# Substitutions in a minibinder against an Acinetobacter DUF3828 domain-containing protein

Target sequence: MKKYLGLFLLLSSTHASAQTMYCVQTSRDLISELYRDYPVQSTKDLAGASRQVLRQYFDSHLVQLLLREQKCAAKVHGQCNLDFNILSNSQDVADDVAIRVLAANEHQAKLKVGEQILNFKMRMENNCMRIQDIEYQEIGRLKQILSRK

Starting binder sequence: QEEPEFDLNEALAIFAVLRRAFAELSREDISVEEKAERLFEVGREAARRRAGDDPEQYPLYYYYALREYRELARDGFGLEVAQ

All structures and binding outcomes here were predicted by computation, and none was measured.

## Mutant 1: E2D

Binder E2, in the N-terminal loop, rested against target A103. E2D likely made the binder neither tighter nor looser than the starting design, which remained the current lead. D2 kept that contact and added a hydrogen bond to target N105, apparently too little to matter here.

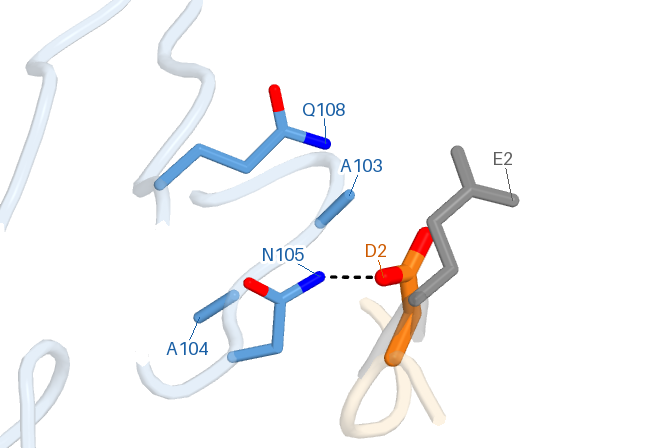
E2D near target A103, A104, N105 and Q108, with the old side chain gray, the new one orange and target residues blue. Dashes in these pictures mark polar contacts in a single prediction; the text counts only contacts that most of the models share.

## Mutant 2: E3D

Binder E3, next along the loop, lay against target R28 and formed a salt bridge with it. With E3D swapped in, the design ended up a stronger predicted binder and became the current lead. D3 kept both interactions and gained packing and a backbone hydrogen bond with target A104, probably fastening the loop to that strand.

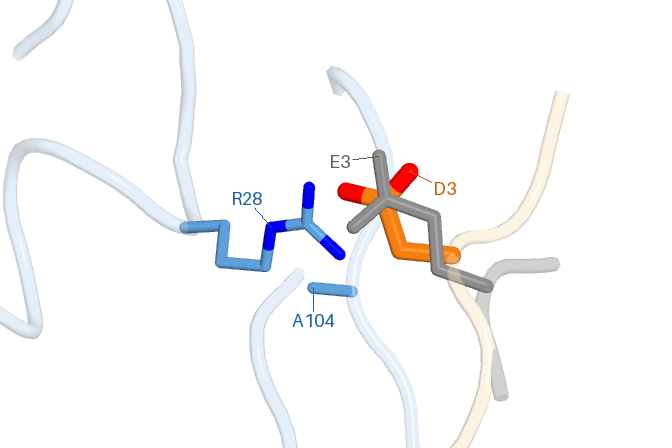
E3D beside target R28 and A104.

## Mutant 3: E2D

Binder E2, now beside D3, still touched target A103. Introducing E2D increased predicted affinity, and the substitution was carried forward. D2 again added a hydrogen bond to target N105, so its contacts did not explain the different outcome. Perhaps D3 had positioned the loop to benefit from that bond.

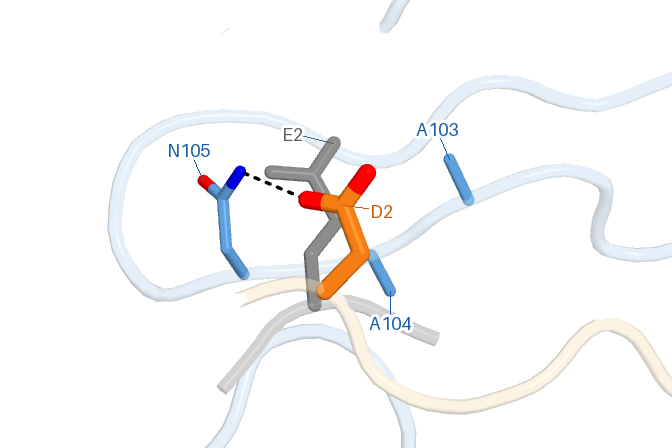
E2D beside target A103, A104 and N105.

## Mutant 4: P4Q+R19D

Binder loop residue P4 grazed target R28 and V101. R19, in helix 1, lay against target R36 despite their shared charge and formed a salt bridge with target D37. P4Q+R19D likely made the binder looser than the current lead and was dropped.

Q4 only brushed target V101, D19 had no lasting partner, and the pose shifted, costing binder D2 its contacts. Removing a repulsion may not pay when useful interactions go with it, although either substitution could have been responsible.

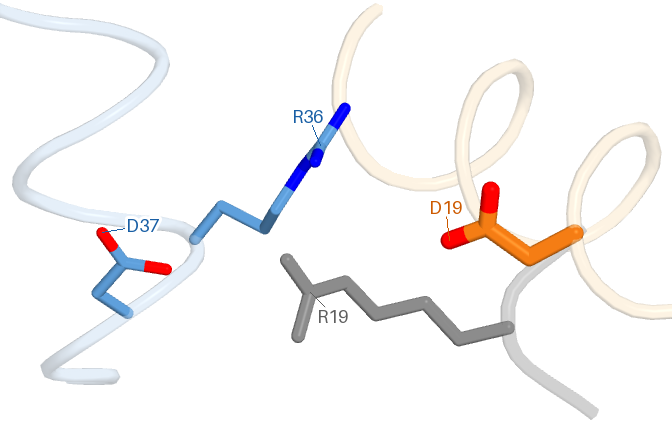
R19D near target R36 and D37.

## Mutant 5: D2Y+R67L

Binder D2 contacted target A103 and N105, while R67, in helix 3, formed salt bridges with target D29 and E33. Swapping in D2Y+R67L gave a far weaker predicted binder, which was discarded. The mutant could not be placed reliably on the target. Leucine cannot pair with acidic side chains, a plausible cause, but the bulky tyrosine may also have contributed.

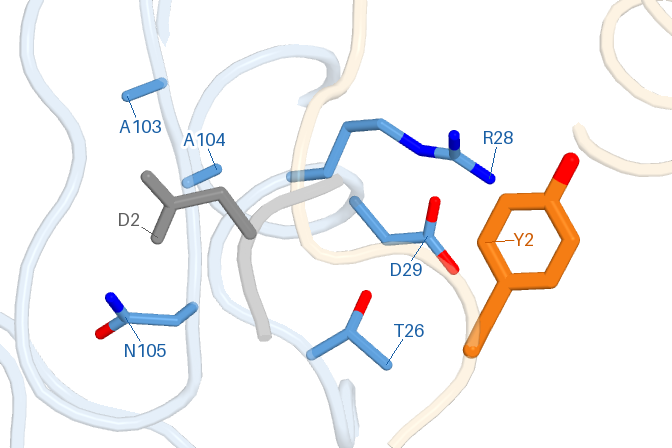
D2Y, overlaid on the earlier pose, with target T26, R28, D29, A103, A104 and N105.

## Mutant 6: N9T+Y64F

Binder N9, in helix 1, hydrogen-bonded to the target backbone at V97 and I99 and touched A98. Binder Y64, in helix 3, leaned on target R28 and hydrogen-bonded to it and D29. Introducing N9T+Y64F raised predicted affinity, and both substitutions entered the current lead.

T9 bonded to the backbone of target I99 through both its backbone and its side chain. F64 lost the tyrosine's hydrogen bonds but stayed against target R28, joined by binder Y63. Better backbone pairing or aromatic packing could explain the gain.

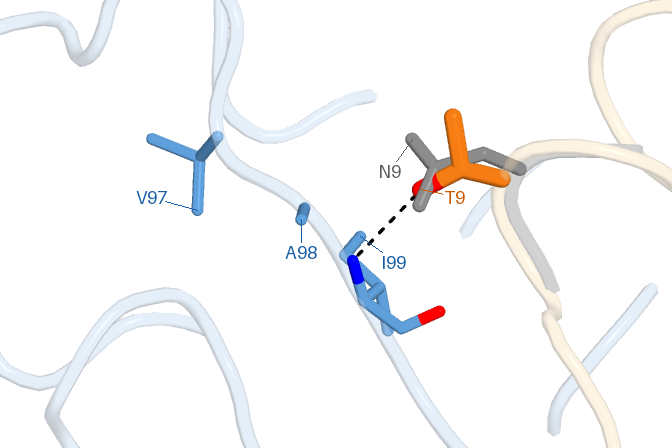
N9T beside target V97, A98 and I99.

## Mutant 7: F6Y+F64I

Binder F6 and F64 both rested on target R28, and F6, in the loop, also made packing and backbone contacts with target V101. F6Y+F64I likely made binding much looser and was rejected. Y6 kept its contacts and added a hydrogen bond to target S32, whereas I64 lost steady contact. Losing a ring beside the arginine, or burying a new hydroxyl, may have been costly.

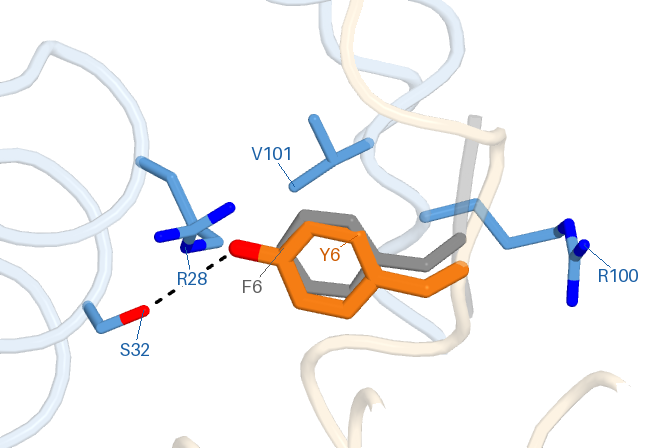
F6Y among target R28, S32, R100 and V101.

## Mutant 8: V32L+Q57K

Neither binder V32, in helix 2, nor Q57, in helix 3, touched the target consistently. With V32L+Q57K, the design ended up a stronger predicted binder and became the current lead. The new residues made no steady contact either, so the interface offered no explanation.

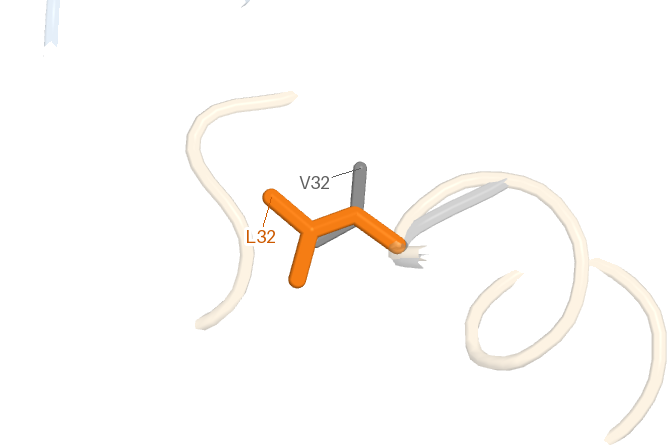
V32L, with the old binder overlaid on the new pose and no target residue close enough to draw.

## Mutant 9: F77L

Binder F77, in helix 3, had no lasting target contact. Introducing F77L left predicted affinity about unchanged, and it was not kept. L77 also lacked a partner, suggesting that this position contributed little to binding.

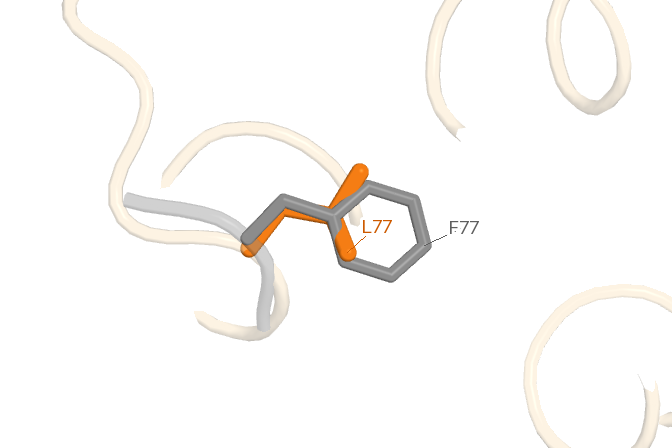
F77L, with the old binder overlaid on the new pose and no target residue within drawing range.

## Mutant 10: L8V

Binder L8, in helix 1, nestled among target S32, Y35, I99 and V101 and shared a backbone hydrogen bond with I99. L8V likely made the binder far looser than the current lead, so leucine stayed. V8 retained only the I99 contacts, the pose shifted, and binder T9 lost its backbone-to-backbone bond. Valine was probably too short to fill this largely hydrophobic site between the target's helix and strand.

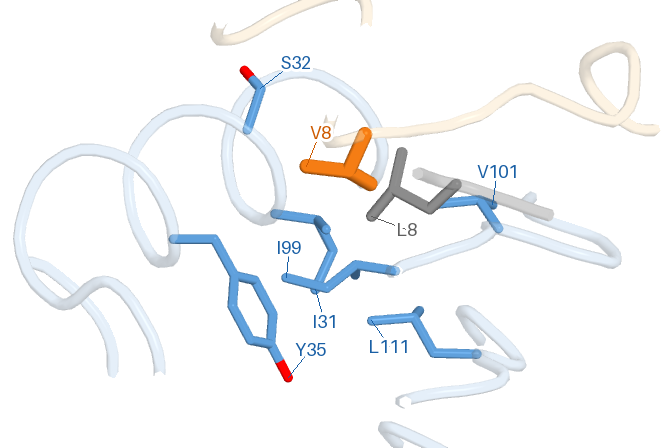
L8V among target I31, S32, Y35, I99, V101 and L111.

## Mutant 11: F15L

Binder F15, in helix 1, lay across target S32 and R36. Swapping in F15L produced a much weaker predicted binder, which was set aside. L15 reached only R36, the pose moved, and binder R19 lost its packing. The branched leucine may have fitted this helix surface less well than a flat ring.

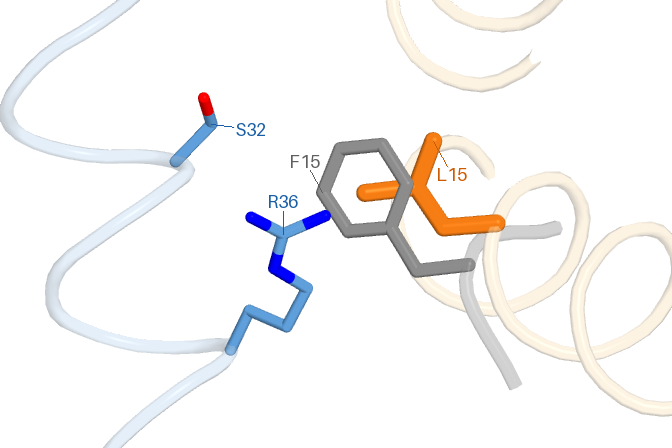
F15L beside target S32 and R36.

## Mutant 12: D3P+E5R

Binder D3 paired with target R28 and the A104 backbone, while loop residue E5 formed a salt bridge with target R100 and touched L102. Introducing D3P+E5R sharply decreased predicted affinity, and the current lead stood.

P3 merely touched target A104, and R5 only target L102. Both salt bridges vanished, as did binder D2's hydrogen bond. Proline has no backbone NH to donate and arginine would repel R100, so both plausibly hurt.

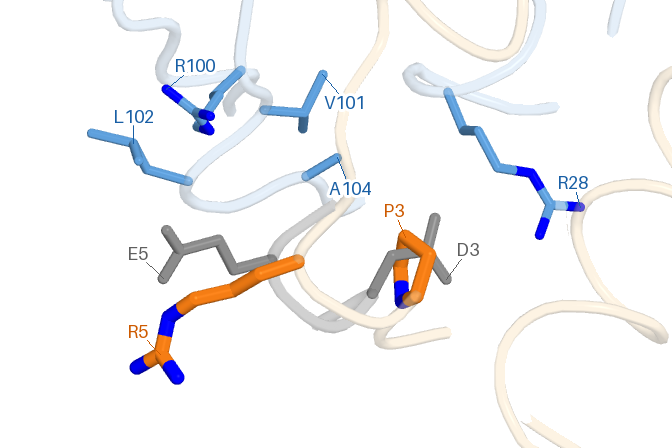
D3P+E5R near target R28, R100, V101, L102 and A104.

## Mutant 13: Y63D

Binder Y63, in helix 3, covered target R28 and D29 and hydrogen-bonded to the latter. Y63D likely loosened binding and was not adopted. D63 only skimmed R28, probably because it lacked the ring's reach, and its charge may have been unwelcome near D29.

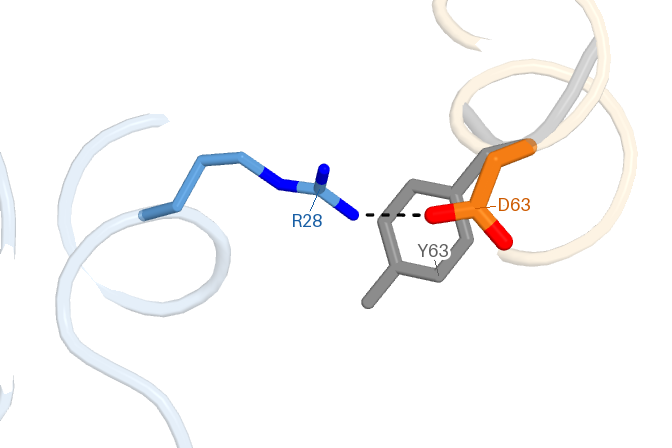
Y63D near target R28, with the old binder overlaid on the new pose.

## Mutant 14: D3E+F15M

Binder D3 held target R28 and A104, and F15 spanned target S32 and R36. With D3E+F15M, the mutant was predicted to bind much like the current lead, which was retained.

E3 preserved the salt bridge and backbone bond, so the A104 contact did not require aspartate. M15 lost target S32, as leucine had, but the pose held. Flexible methionine may have fitted better than leucine, unless D3E offset a loss.

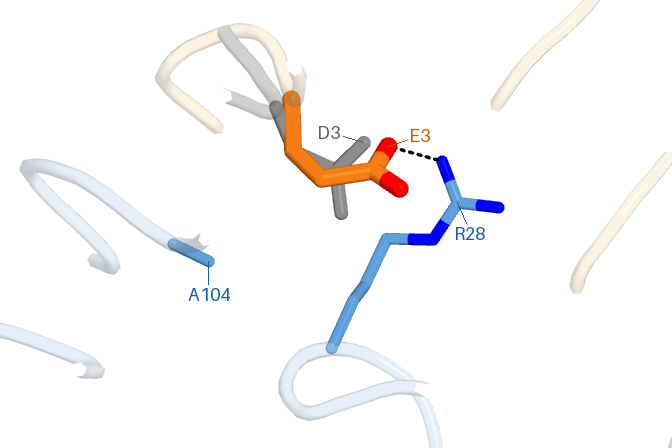
D3E beside target R28 and A104, with the old binder overlaid on the new pose.

## Mutant 15: D3E+L12V

Binder D3 engaged target R28 and A104, while L12, in helix 1, sat against target Y35 and R36. Introducing D3E+L12V lowered predicted affinity, and neither substitution was kept. E3 again maintained its contacts, but V12 no longer reached R36. The shorter valine was the likelier cause, though it was not tested alone.

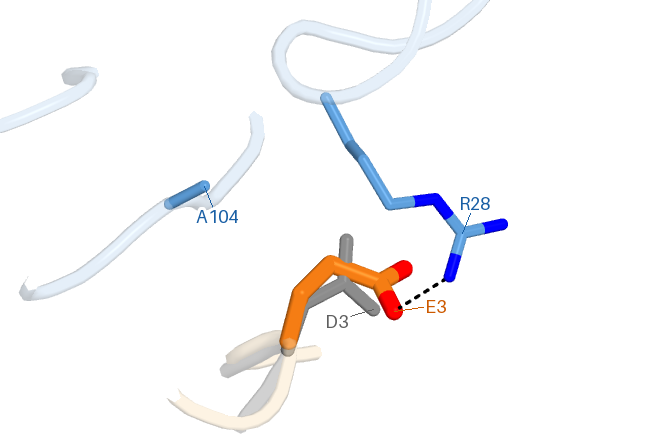
D3E with target R28 and A104, the old binder superimposed on the new pose.

## Mutant 16: R19K+Y63S

Binder R19 rested on target R36, and Y63 on target R28 and D29. R19K+Y63S likely made the binder far looser and was dropped. K19 kept the charge repulsion without the packing, S63 hardly reached R28, and binder D3 lost its salt bridge. Weakened contact with both target arginines probably added up.

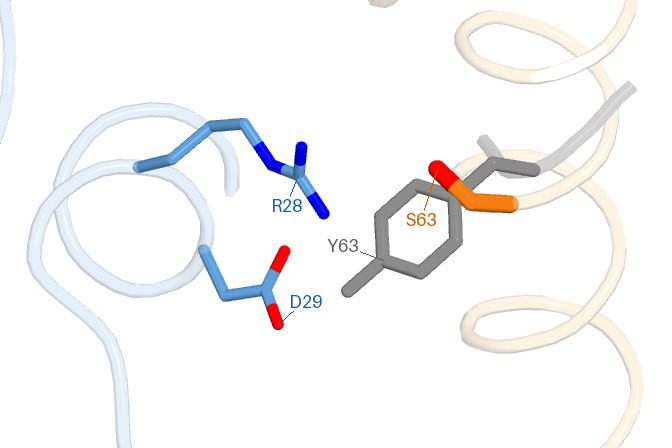
Y63S near target R28 and D29.

## Mutant 17: E5L+E68Q

Binder E5 formed a salt bridge with target R100, as did E68, in helix 3, with target R36. Swapping in E5L+E68Q left a far weaker predicted binder, which was rejected. L5 touched only target L102, and Q68 held R36 by a hydrogen bond alone. Neutral side chains probably suited one or both basic sites poorly.

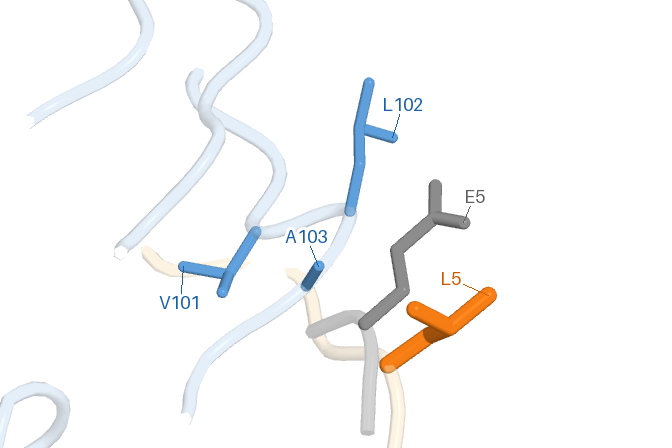
E5L near target V101, L102 and A103, with the old binder overlaid on the new pose.

## Mutant 18: D3W+F15D

Binder D3 balanced the charge of target R28, while F15 covered target S32 and R36. Introducing D3W+F15D greatly reduced predicted affinity, so the current lead remained. W3 kept its packing and backbone bond but lost the salt bridge. D15 gained one with R36 but left S32, and the pose shifted. The new charge pair apparently could not repay those losses.

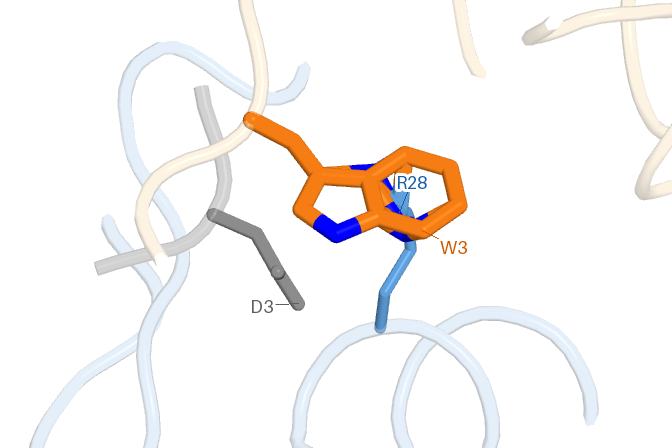
D3W beside target R28, with the old binder overlaid on the new pose.

## Mutant 19: D2E

Binder D2 hydrogen-bonded to target N105. D2E likely made binding neither tighter nor looser and was not carried forward. E2 made the same bond, suggesting that either acid could serve in this background.

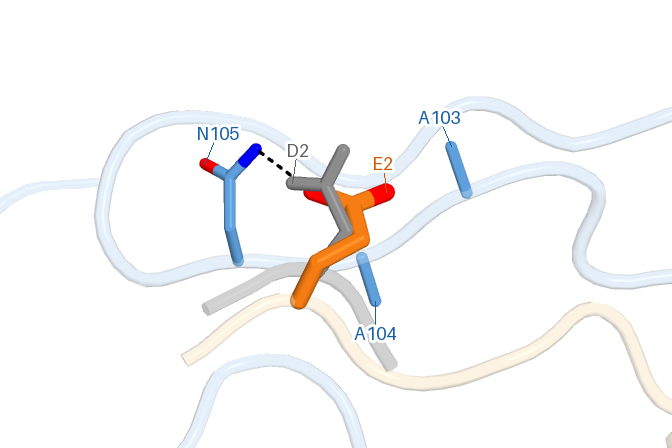
D2E beside target A103, A104 and N105.

## The final design

The best design carried E2D+E3D+N9T+V32L+Q57K+Y64F. It was predicted to bind far better than the starting design, with a confidently modelled interface.

Final binder sequence: QDDPEFDLTEALAIFAVLRRAFAELSREDISLEEKAERLFEVGREAARRRAGDDPEKYPLYYYFALREYRELARDGFGLEVAQ

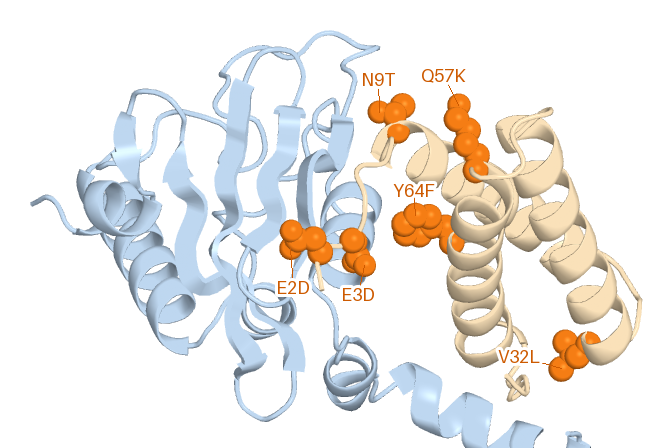
The final complex, with the target pale blue, the binder pale orange and the substituted side chains as orange spheres.

## What this target wants from a binder

The predictions favored an acidic N-terminal loop, with binder positions 3 and 5 pairing with target R28 and R100, and position 2 hydrogen-bonding to target N105. Backbone bonds from binder positions 3, 6, 8 and 9 ran along the target's strand.

In binder helix 1, they favored leucine at 8, probably leucine at 12, and phenylalanine at 15, where methionine was tolerated alongside D3E. In helix 3, they favored aromatic rings at 63 and 64 against target R28, arginine at 67 facing target D29 and E33, and glutamate at 68 facing target R36.

The clearest substitutions to avoid were L8V, F15L and Y63D, each of which lowered predicted affinity alone. Mutants that broke existing salt bridges also fared poorly, although that evidence came only from paired substitutions.